The binder covers a mostly helical surface of an XRE family transcriptional regulator from Kosmotoga. One stretch of this surface mixes leucines and a methionine with many lysines, while a neighboring stretch sets acidic side chains beside a hydrophobic patch. Every structure and every effect here comes from computer prediction, with nothing measured in a lab.

Target sequence: MKKLNELKKMKQKLEKLSEKPELEEYVPSAEEDALEEFILEVIERRAELKISQKKLAKILGTTQSVISRFENMGRKPGYEFIKRISEALGGKLMITLNGDYAVVVPTELRERVDELANKEGLTPKEFLNLLISESLNNWEHRHKKISQEEIII

Starting binder sequence: SKVSLDTYKNYVKTSINIVDILIDKVEKGDKKGIDRQMKIAKKIVKLLEKNKKFRRIRFLLILAIYLLQ

Computed backbone of the complex, before any changes:
Amino acid sequence: MKKLNELKKMKQKLEKLSEKPELEEYVPSAEEDALEEFILEVIERRAELKISQKKLAKILGTTQSVISRFENMGRKPGYEFIKRISEALGGKLMITLNGDYAVVVPTELRERVDELANKEGLTPKEFLNLLISESLNNWEHRHKKISQEEIII
Amino acid sequence: SKVSLDTYKNYVKTSINIVDILIDKVEKGDKKGIDRQMKIAKKIVKLLEKNKKFRRIRFLLILAIYLLQ
Repeated sequence: MKKLNELKKMKQKLEKLSEKPELEEYVPSAEEDALEEFILEVIERRAELKISQKKLAKILGTTQSVISRFENMGRKPGYEFIKRISEALGGKLMITLNGDYAVVVPTELRERVDELANKEGLTPKEFLNLLISESLNNWEHRHKKISQEEIII
Repeated sequence: SKVSLDTYKNYVKTSINIVDILIDKVEKGDKKGIDRQMKIAKKIVKLLEKNKKFRRIRFLLILAIYLLQ
């Protein structure tokens, strides 16, 4: 069974971690961190859409082996592969050059964000941007008020 | 943050044992055994979230979970 082979590969990778323990602070590079998160998002999105590796490979015009190696970090993907897989799963690859921050809304909060945004007649993105702006403004006013009260005392 | 080498090695060993049991249950077609071991794997994944030094271990365990779902 192909699943059995994949489990055995994962076991071998775990065994390698035992052979090379991190003696001091191991922190993955920003590139490694981003790739791992992207791979997890691909796997999670495929599960949500009920798309197998085989079906995803068919959509991309490649083989299941290529998808499996990508998901197991068997090969570092190029830009075009990342772009195509994002689009195949209904996503959009975005690149920022101006230092924008991006945050991920936890899955358990997604429905609340969607519902509240809809009630306000806003897209989820517009609603979240509004919340961030208002929250920062309230934080700044609260912090300033606390400092002023400390001075009077 | 600082993690002892022993703690790191214990999580690696625990994760290896989880995958070993999954391999055994898959080979035997033991659906209930797979489900039980998957619950244990998910609990370990949650514990591994506490420190970024465990990210590699956690990543491999999550892959195993999604492979079998």

The minibinder meets the target through its first and third helices, and it serves as the initial working design. Each design adds several substitutions to the working design and is compared with it, so the outcome belongs to the whole set. Substitutions are always in the binder, and the residues they contact are the target's.

## Design 1

Ile23→Val shortens a helix 1 residue lying against target Leu4, Leu7, Lys8 and Lys11. In helix 3, Phe59→Tyr alters a ring touching Glu36, Ile39, Leu40 and Met73, and Leu67→Phe enlarges a contact with Lys3, Glu6, Leu7 and Met10.

The set is expected to reduce affinity. No reliable pose emerges, so disturbed hydrophobic packing is only a guess.

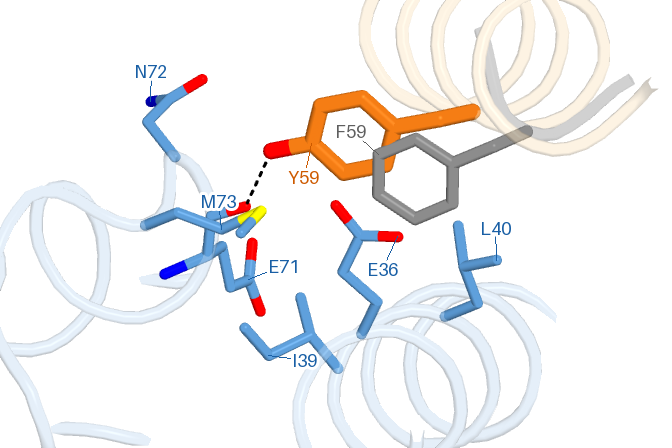
Phe59→Tyr near target Glu36, Ile39, Leu40 and Met73, with the old side chain gray, the new one orange and target residues blue. These views use one predicted model apiece and draw its polar contacts as dashes; only those that persist from model to model count as bonds in the text.

## Design 2

Val12→Ala trims a contact with target Leu17 and Ser18, and Ile62→Val trims one with Leu40. Glu49→Lys reverses a helix 2 charge that has no steady partner.

Predicted affinity is enhanced, and this becomes the working design. Ala12 keeps Ser18, Val62 reaches Leu40, Ile43 and Glu44, and Lys49 grazes Glu44. Binder Arg58 gains a salt bridge to Glu37. Smaller side chains may let the helices settle closer, and lysine plausibly suits the acidic surroundings.

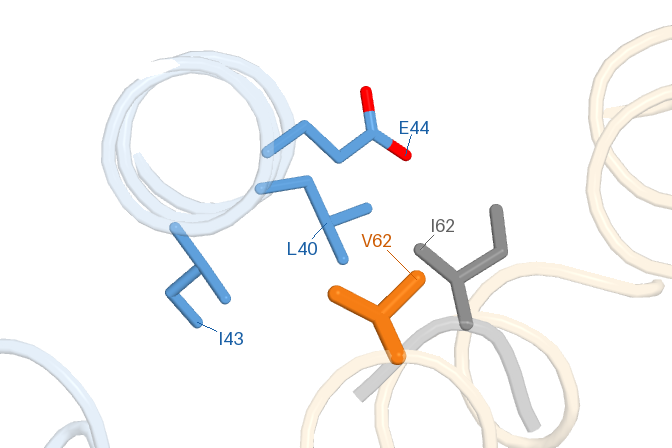
Ile62→Val beside target Leu40, Ile43 and Glu44.

## Design 3

Lys53→Leu changes a contact with target Leu23, and Leu68→Met one with Leu7. Arg58→His replaces a residue that bridges to Glu37 and Glu44 and rests on Leu40.

These substitutions are expected to reduce affinity. Leu53 moves to Glu25 and Met68 keeps Leu7, but His58 only brushes Leu40. The lost salt bridges are a likely cost, since histidine is shorter than arginine and mostly uncharged.

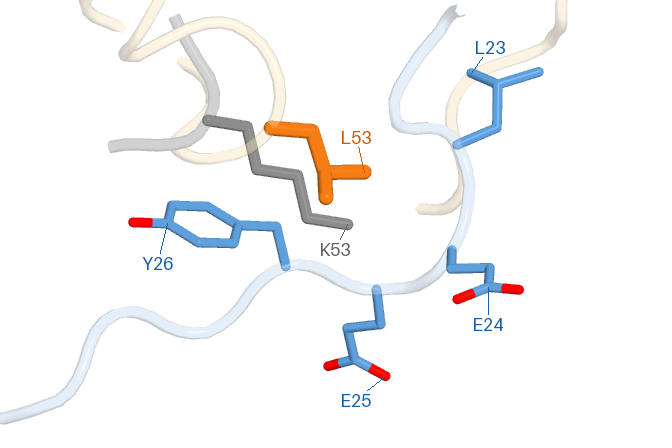
Lys53→Leu near target Leu23, Glu24, Glu25 and Tyr26.

## Design 4

Tyr8→Lys removes a ring from target Pro21 and Leu23. Asp20→Lys reverses the partner of Lys11, and Arg55→Glu reverses the partner of Asp33, Glu36 and Glu37.

A large reduction in affinity is predicted, with no dependable placement of the binder. Both reversals probably turn attraction into repulsion.

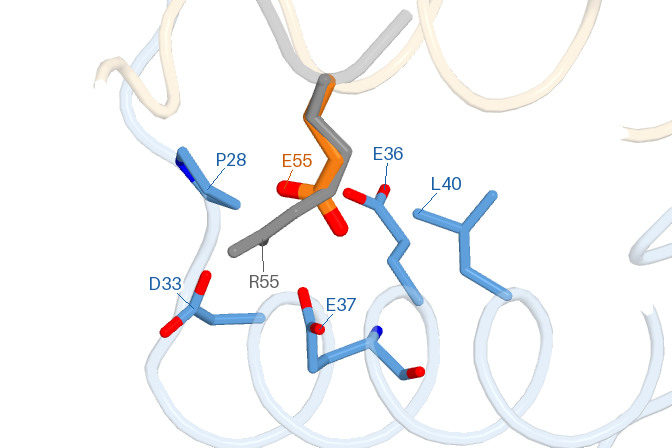
Arg55→Glu overlaid on the working design's pose, near target Asp33, Glu36 and Glu37.

## Design 5

Ile16→Thr adds a hydroxyl at a site touching target Lys11, Leu14 and Glu15. Phe59→His changes the ring against Ile39, Leu40 and Met73, and Leu60→Pro replaces a contact with Lys13 and Leu14.

The combination is expected to enhance affinity and is carried forward. Thr16 stays on Lys11 and Glu15, while Pro60 adds Met10. His59 hydrogen bonds to Glu36 and the backbone of Glu71, suggesting that a polar ring suits this edge of the hydrophobic patch. Proline usually strains a helix, but its compact ring seems to fit here.

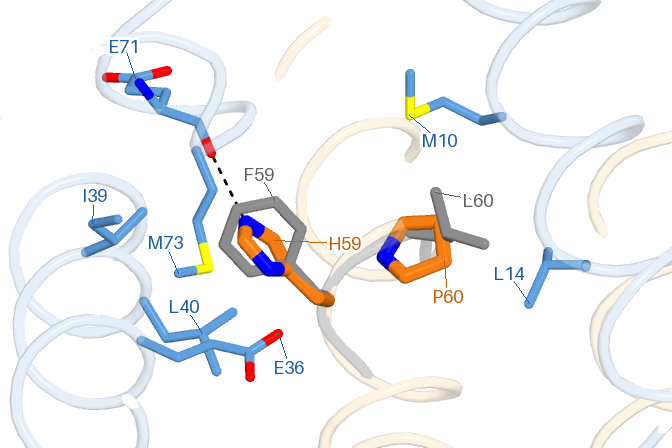
Phe59→His and Leu60→Pro among target Met10, Leu14, Glu36, Leu40, Glu71 and Met73.

## Design 6

Tyr8→Arg replaces a ring on target Leu17, Pro21 and Leu23, and Ile23→Thr changes a contact with Leu7, Lys8 and Lys11. Lys52→Gln neutralizes the partner of Asp33, while Ala64→Lys lengthens a residue touching Met10.

Modelled affinity falls sharply, and the pose is uncertain. Three nonpolar contacts acquire polar or charged groups, which may be costly to bury.

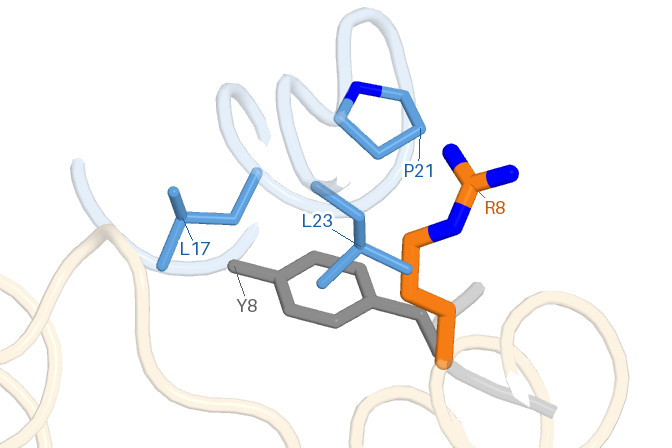
Tyr8→Arg overlaid on the working design's pose, near target Leu17, Pro21 and Leu23.

## Design 7

Ser4→Leu changes a loop residue that skims target Leu23. Val19→Tyr enlarges a contact with Lys11, and Val62→His one with Leu40 and Ile43.

This design is expected to reduce affinity greatly. It has no trustworthy pose, though rings in place of two valines could crowd the interface.

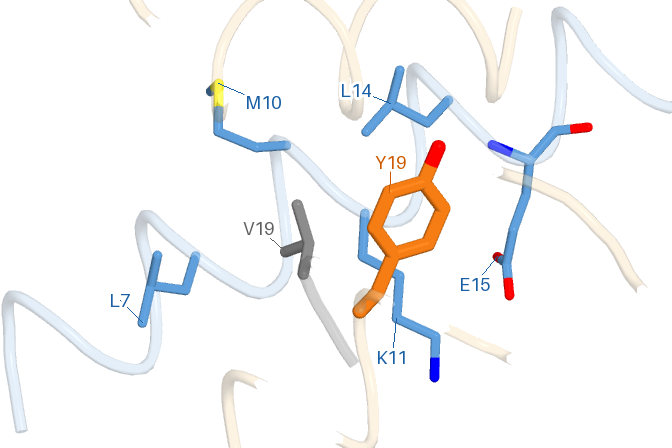
Val19→Tyr overlaid on the working design's pose, near target Leu7, Met10, Lys11 and Leu14.

## Design 8

Ser15→Tyr, Thr16→Trp and Val26→Met all enlarge helix 1 residues. Ser15 touches target Leu14, Thr16 touches Lys11 and Glu15, and Val26 touches Leu4.

The prediction is a steep loss of affinity, without a settled binding position. Two adjacent aromatic side chains may hold the helices apart.

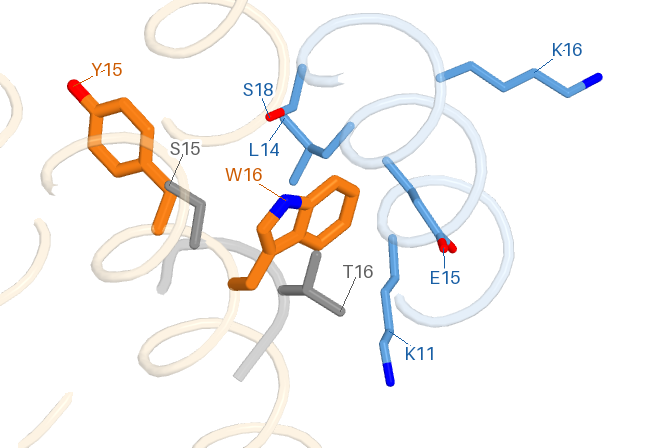
Thr16→Trp and Ser15→Tyr near target Lys11, Leu14, Glu15 and Ser18.

## Design 9

Glu27→Met alters a contact with target Leu4. Lys52→Leu removes the charge paired with Asp33, and Lys53→Asp reverses a residue that lightly touches Leu23.

Affinity is expected to drop substantially, and the complex cannot be modelled reliably. Making this part of helix 3 more negative probably suits the nearby target acids poorly.

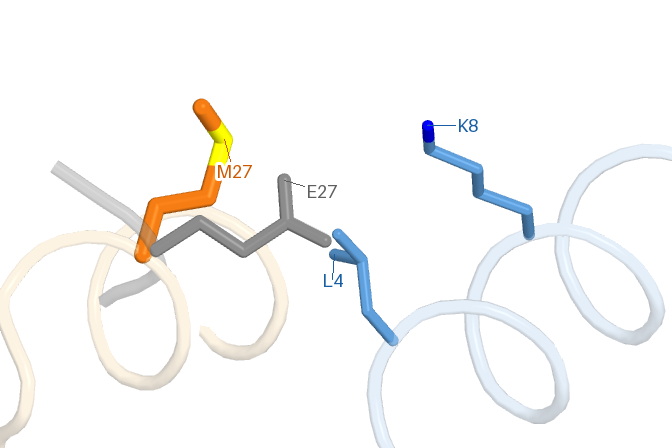
Glu27→Met near target Leu4 and Lys8.

## Design 10

Leu5→Ala shortens a contact with target Pro21, and Val19→Asp puts an acid where valine meets Lys11. Pro60→Ala removes the ring against Met10, Lys13 and Leu14.

Together they are expected to reduce affinity severely, leaving no clear pose. Aspartate might pair with Lys11, but the loss of nonpolar surface at all three sites may matter more.

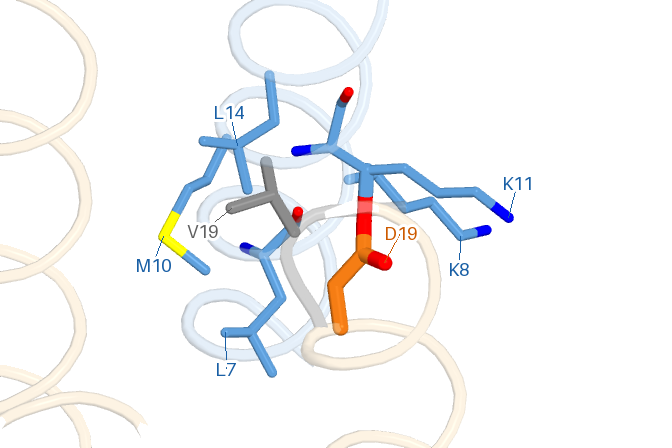
Val19→Asp near target Leu7, Met10, Lys11 and Leu14.

## Design 11

Lys50→Gln changes a helix 2 residue with no steady contact, and Arg56→Glu reverses one lying on target Leu17 and Tyr26. Leu63→Lys charges a site touching Met10, Ile43, Glu71 and Asn72. Tyr66→Ala removes a ring from Ile43 and Ala47.

The set is expected to enhance affinity greatly and becomes the working design. Glu56 keeps Leu17 and forms a salt bridge with Lys20, a plausible source of the gain. Ala66 makes only light contact, perhaps relieving crowding. Lys63 retains Met10 and Ile43 and hydrogen bonds to Asn72, but sits near the like charge of target Lys13. Binder His59 loses its bond to Glu36, so that bond appears dispensable.

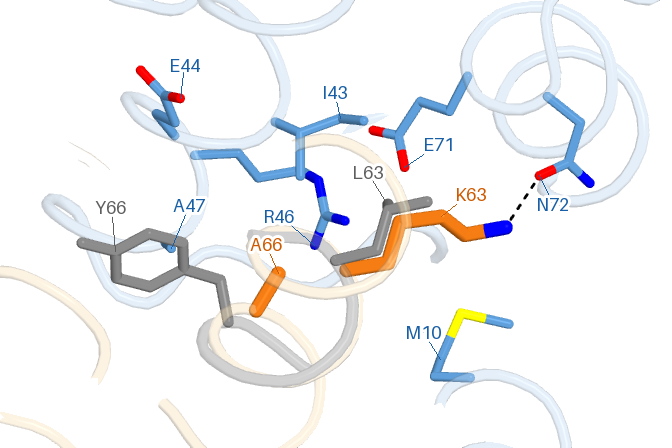
Leu63→Lys and Tyr66→Ala near target Met10, Ile43, Ala47 and Asn72.

## Design 12

Ala12→Arg enlarges a contact with target Leu17 and Ser18, and Asp20→Glu lengthens the partner of Lys11. Ile23→Ala trims a residue spanning Leu7, Lys8 and Lys11.

Reduced affinity is predicted. Arg12 and Glu20 keep the same partners, but Ala23 reaches only Leu7. Binder Leu5 and Tyr8 also lose contacts, so thinner packing along helix 1 is a likely explanation.

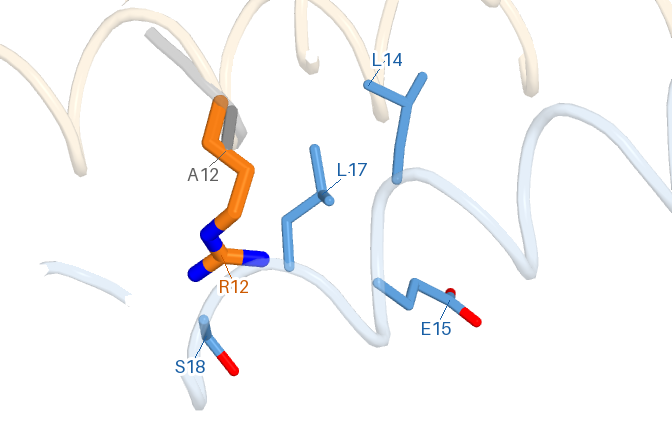
Ala12→Arg beside target Leu14, Glu15, Leu17 and Ser18.

## Design 13

Ser15→Asn changes a contact with target Leu14, and Ile23→Thr one with Leu7, Lys8 and Lys11. Leu67→Lys charges a residue on Glu6 and Leu7, while Gln69→Leu alters the terminal residue beside Ala47.

Computed affinity is much reduced, and no convincing pose is found. Target Leu7 would get polar groups in place of two hydrophobic partners, which may explain the result.

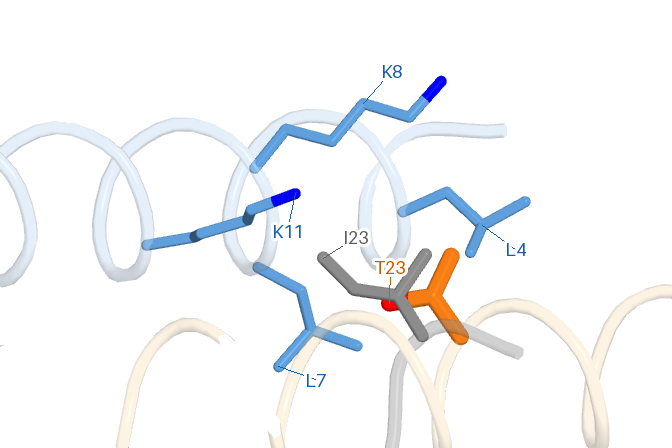
Ile23→Thr overlaid on the working design's pose, near target Leu4, Leu7, Lys8 and Lys11.

## Design 14

Lys9→His changes a residue touching target Ser18, Glu19 and the Lys20 backbone, and Lys52→Pro replaces the partner of Asp33, which also rests on Tyr26 and Pro28. Thr16→Val removes a hydrogen bond donor from the backbone of Leu14 and Glu15. His59→Phe removes another from the backbone of Glu71.

The changes are expected to reduce affinity. His9 keeps its backbone bond, but Pro52 has no steady contact. Val16 and Phe59 pack more widely while losing their hydrogen bonds, so extra hydrophobic contact apparently fails to repay the lost polar interactions.

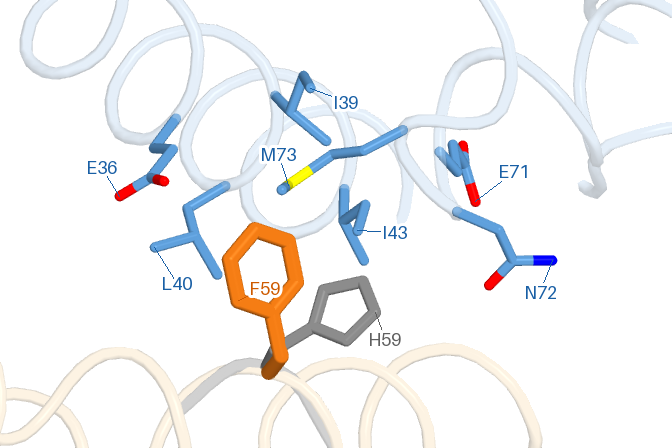
His59→Phe among target Ile39, Leu40, Ile43, Glu71 and Met73.

## Design 15

Val45→Lys changes a helix 2 residue grazing target Glu44. Ala66→Met extends a light contact with Ile43, Arg46 and Ala47, and Leu67→Phe enlarges one with Glu6 and Leu7.

The expected effect is a large loss of affinity, with the binder's position unresolved. The end of helix 3 may pack poorly with this extra bulk.

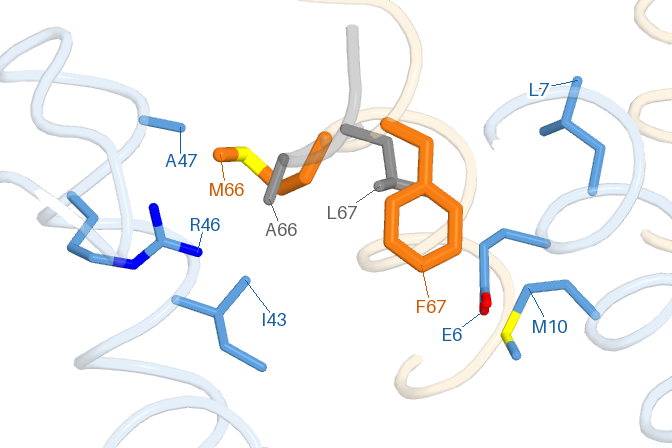
Leu67→Phe and Ala66→Met near target Glu6, Leu7, Ile43 and Ala47.

## Design 16

Thr7→Asp changes a helix 1 residue without a steady partner, and Val62→Thr adds a hydroxyl beside target Ile43 and Glu44. Lys63→Leu replaces the lysine that rests on Met10 and Ile43, bonds to Asn72 and lies near Lys13.

This design is expected to enhance affinity and is kept. Asp7 makes no steady contact, and Thr62 keeps valine's partners. Leu63 preserves the packing and gives up the hydrogen bond, but removes the like charge near Lys13. This suggests that Design 11 gained mainly through its other substitutions, although neither design isolates position 63.

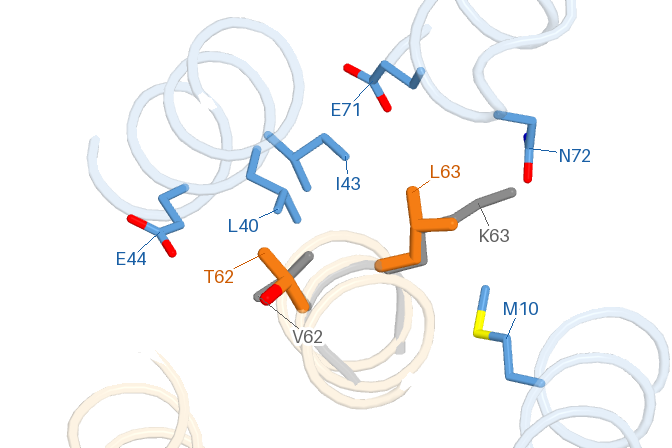
Lys63→Leu and Val62→Thr near target Met10, Ile43, Glu44 and Asn72.

## What the target asks of a binder

Design 16 is the best overall, with a confidently modelled interface and much higher predicted affinity than the start. It carries Thr7→Asp, Val12→Ala, Ile16→Thr, Glu49→Lys, Lys50→Gln, Arg56→Glu, Phe59→His, Leu60→Pro, Ile62→Thr and Tyr66→Ala.

Final binder sequence: SKVSLDDYKNYAKTSTNIVDILIDKVEKGDKKGIDRQMKIAKKIVKLLKQNKKFREIRHPLTLAIALLQ

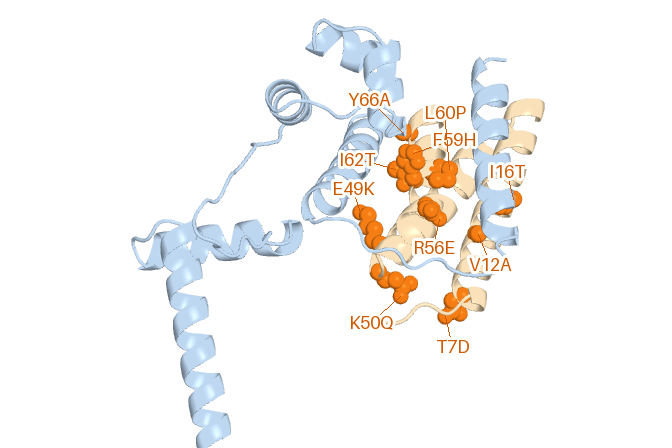
The final complex, with the target pale blue, the binder pale orange and side chains that differ from the start as orange spheres.

The predictions favor hydrophobic side chains of moderate size over target Leu7, Met10 and Ile43, supplied by binder Val19, Ile23, Leu63 and Leu67, along with the Tyr8 ring against target Leu17 and Leu23. They favor compact residues at binder positions 12, 15, 60, 62 and 66, and hydrogen bond donors at 16 and 59, where threonine and histidine reach the target's backbone.

The favored charges complement each local patch. Binder Lys49, Lys52, Arg55 and Arg58 face target Asp33, Glu36, Glu37 and Glu44, while binder Asp20 and Glu56 pair with target Lys11 and Lys20.

Since every substitution is tested in company, these preferences remain inferences. The predictions argue against breaking those charge pairs, shrinking Ile23, making the partners of target Leu7 polar, and placing bulky side chains where the helices meet closely.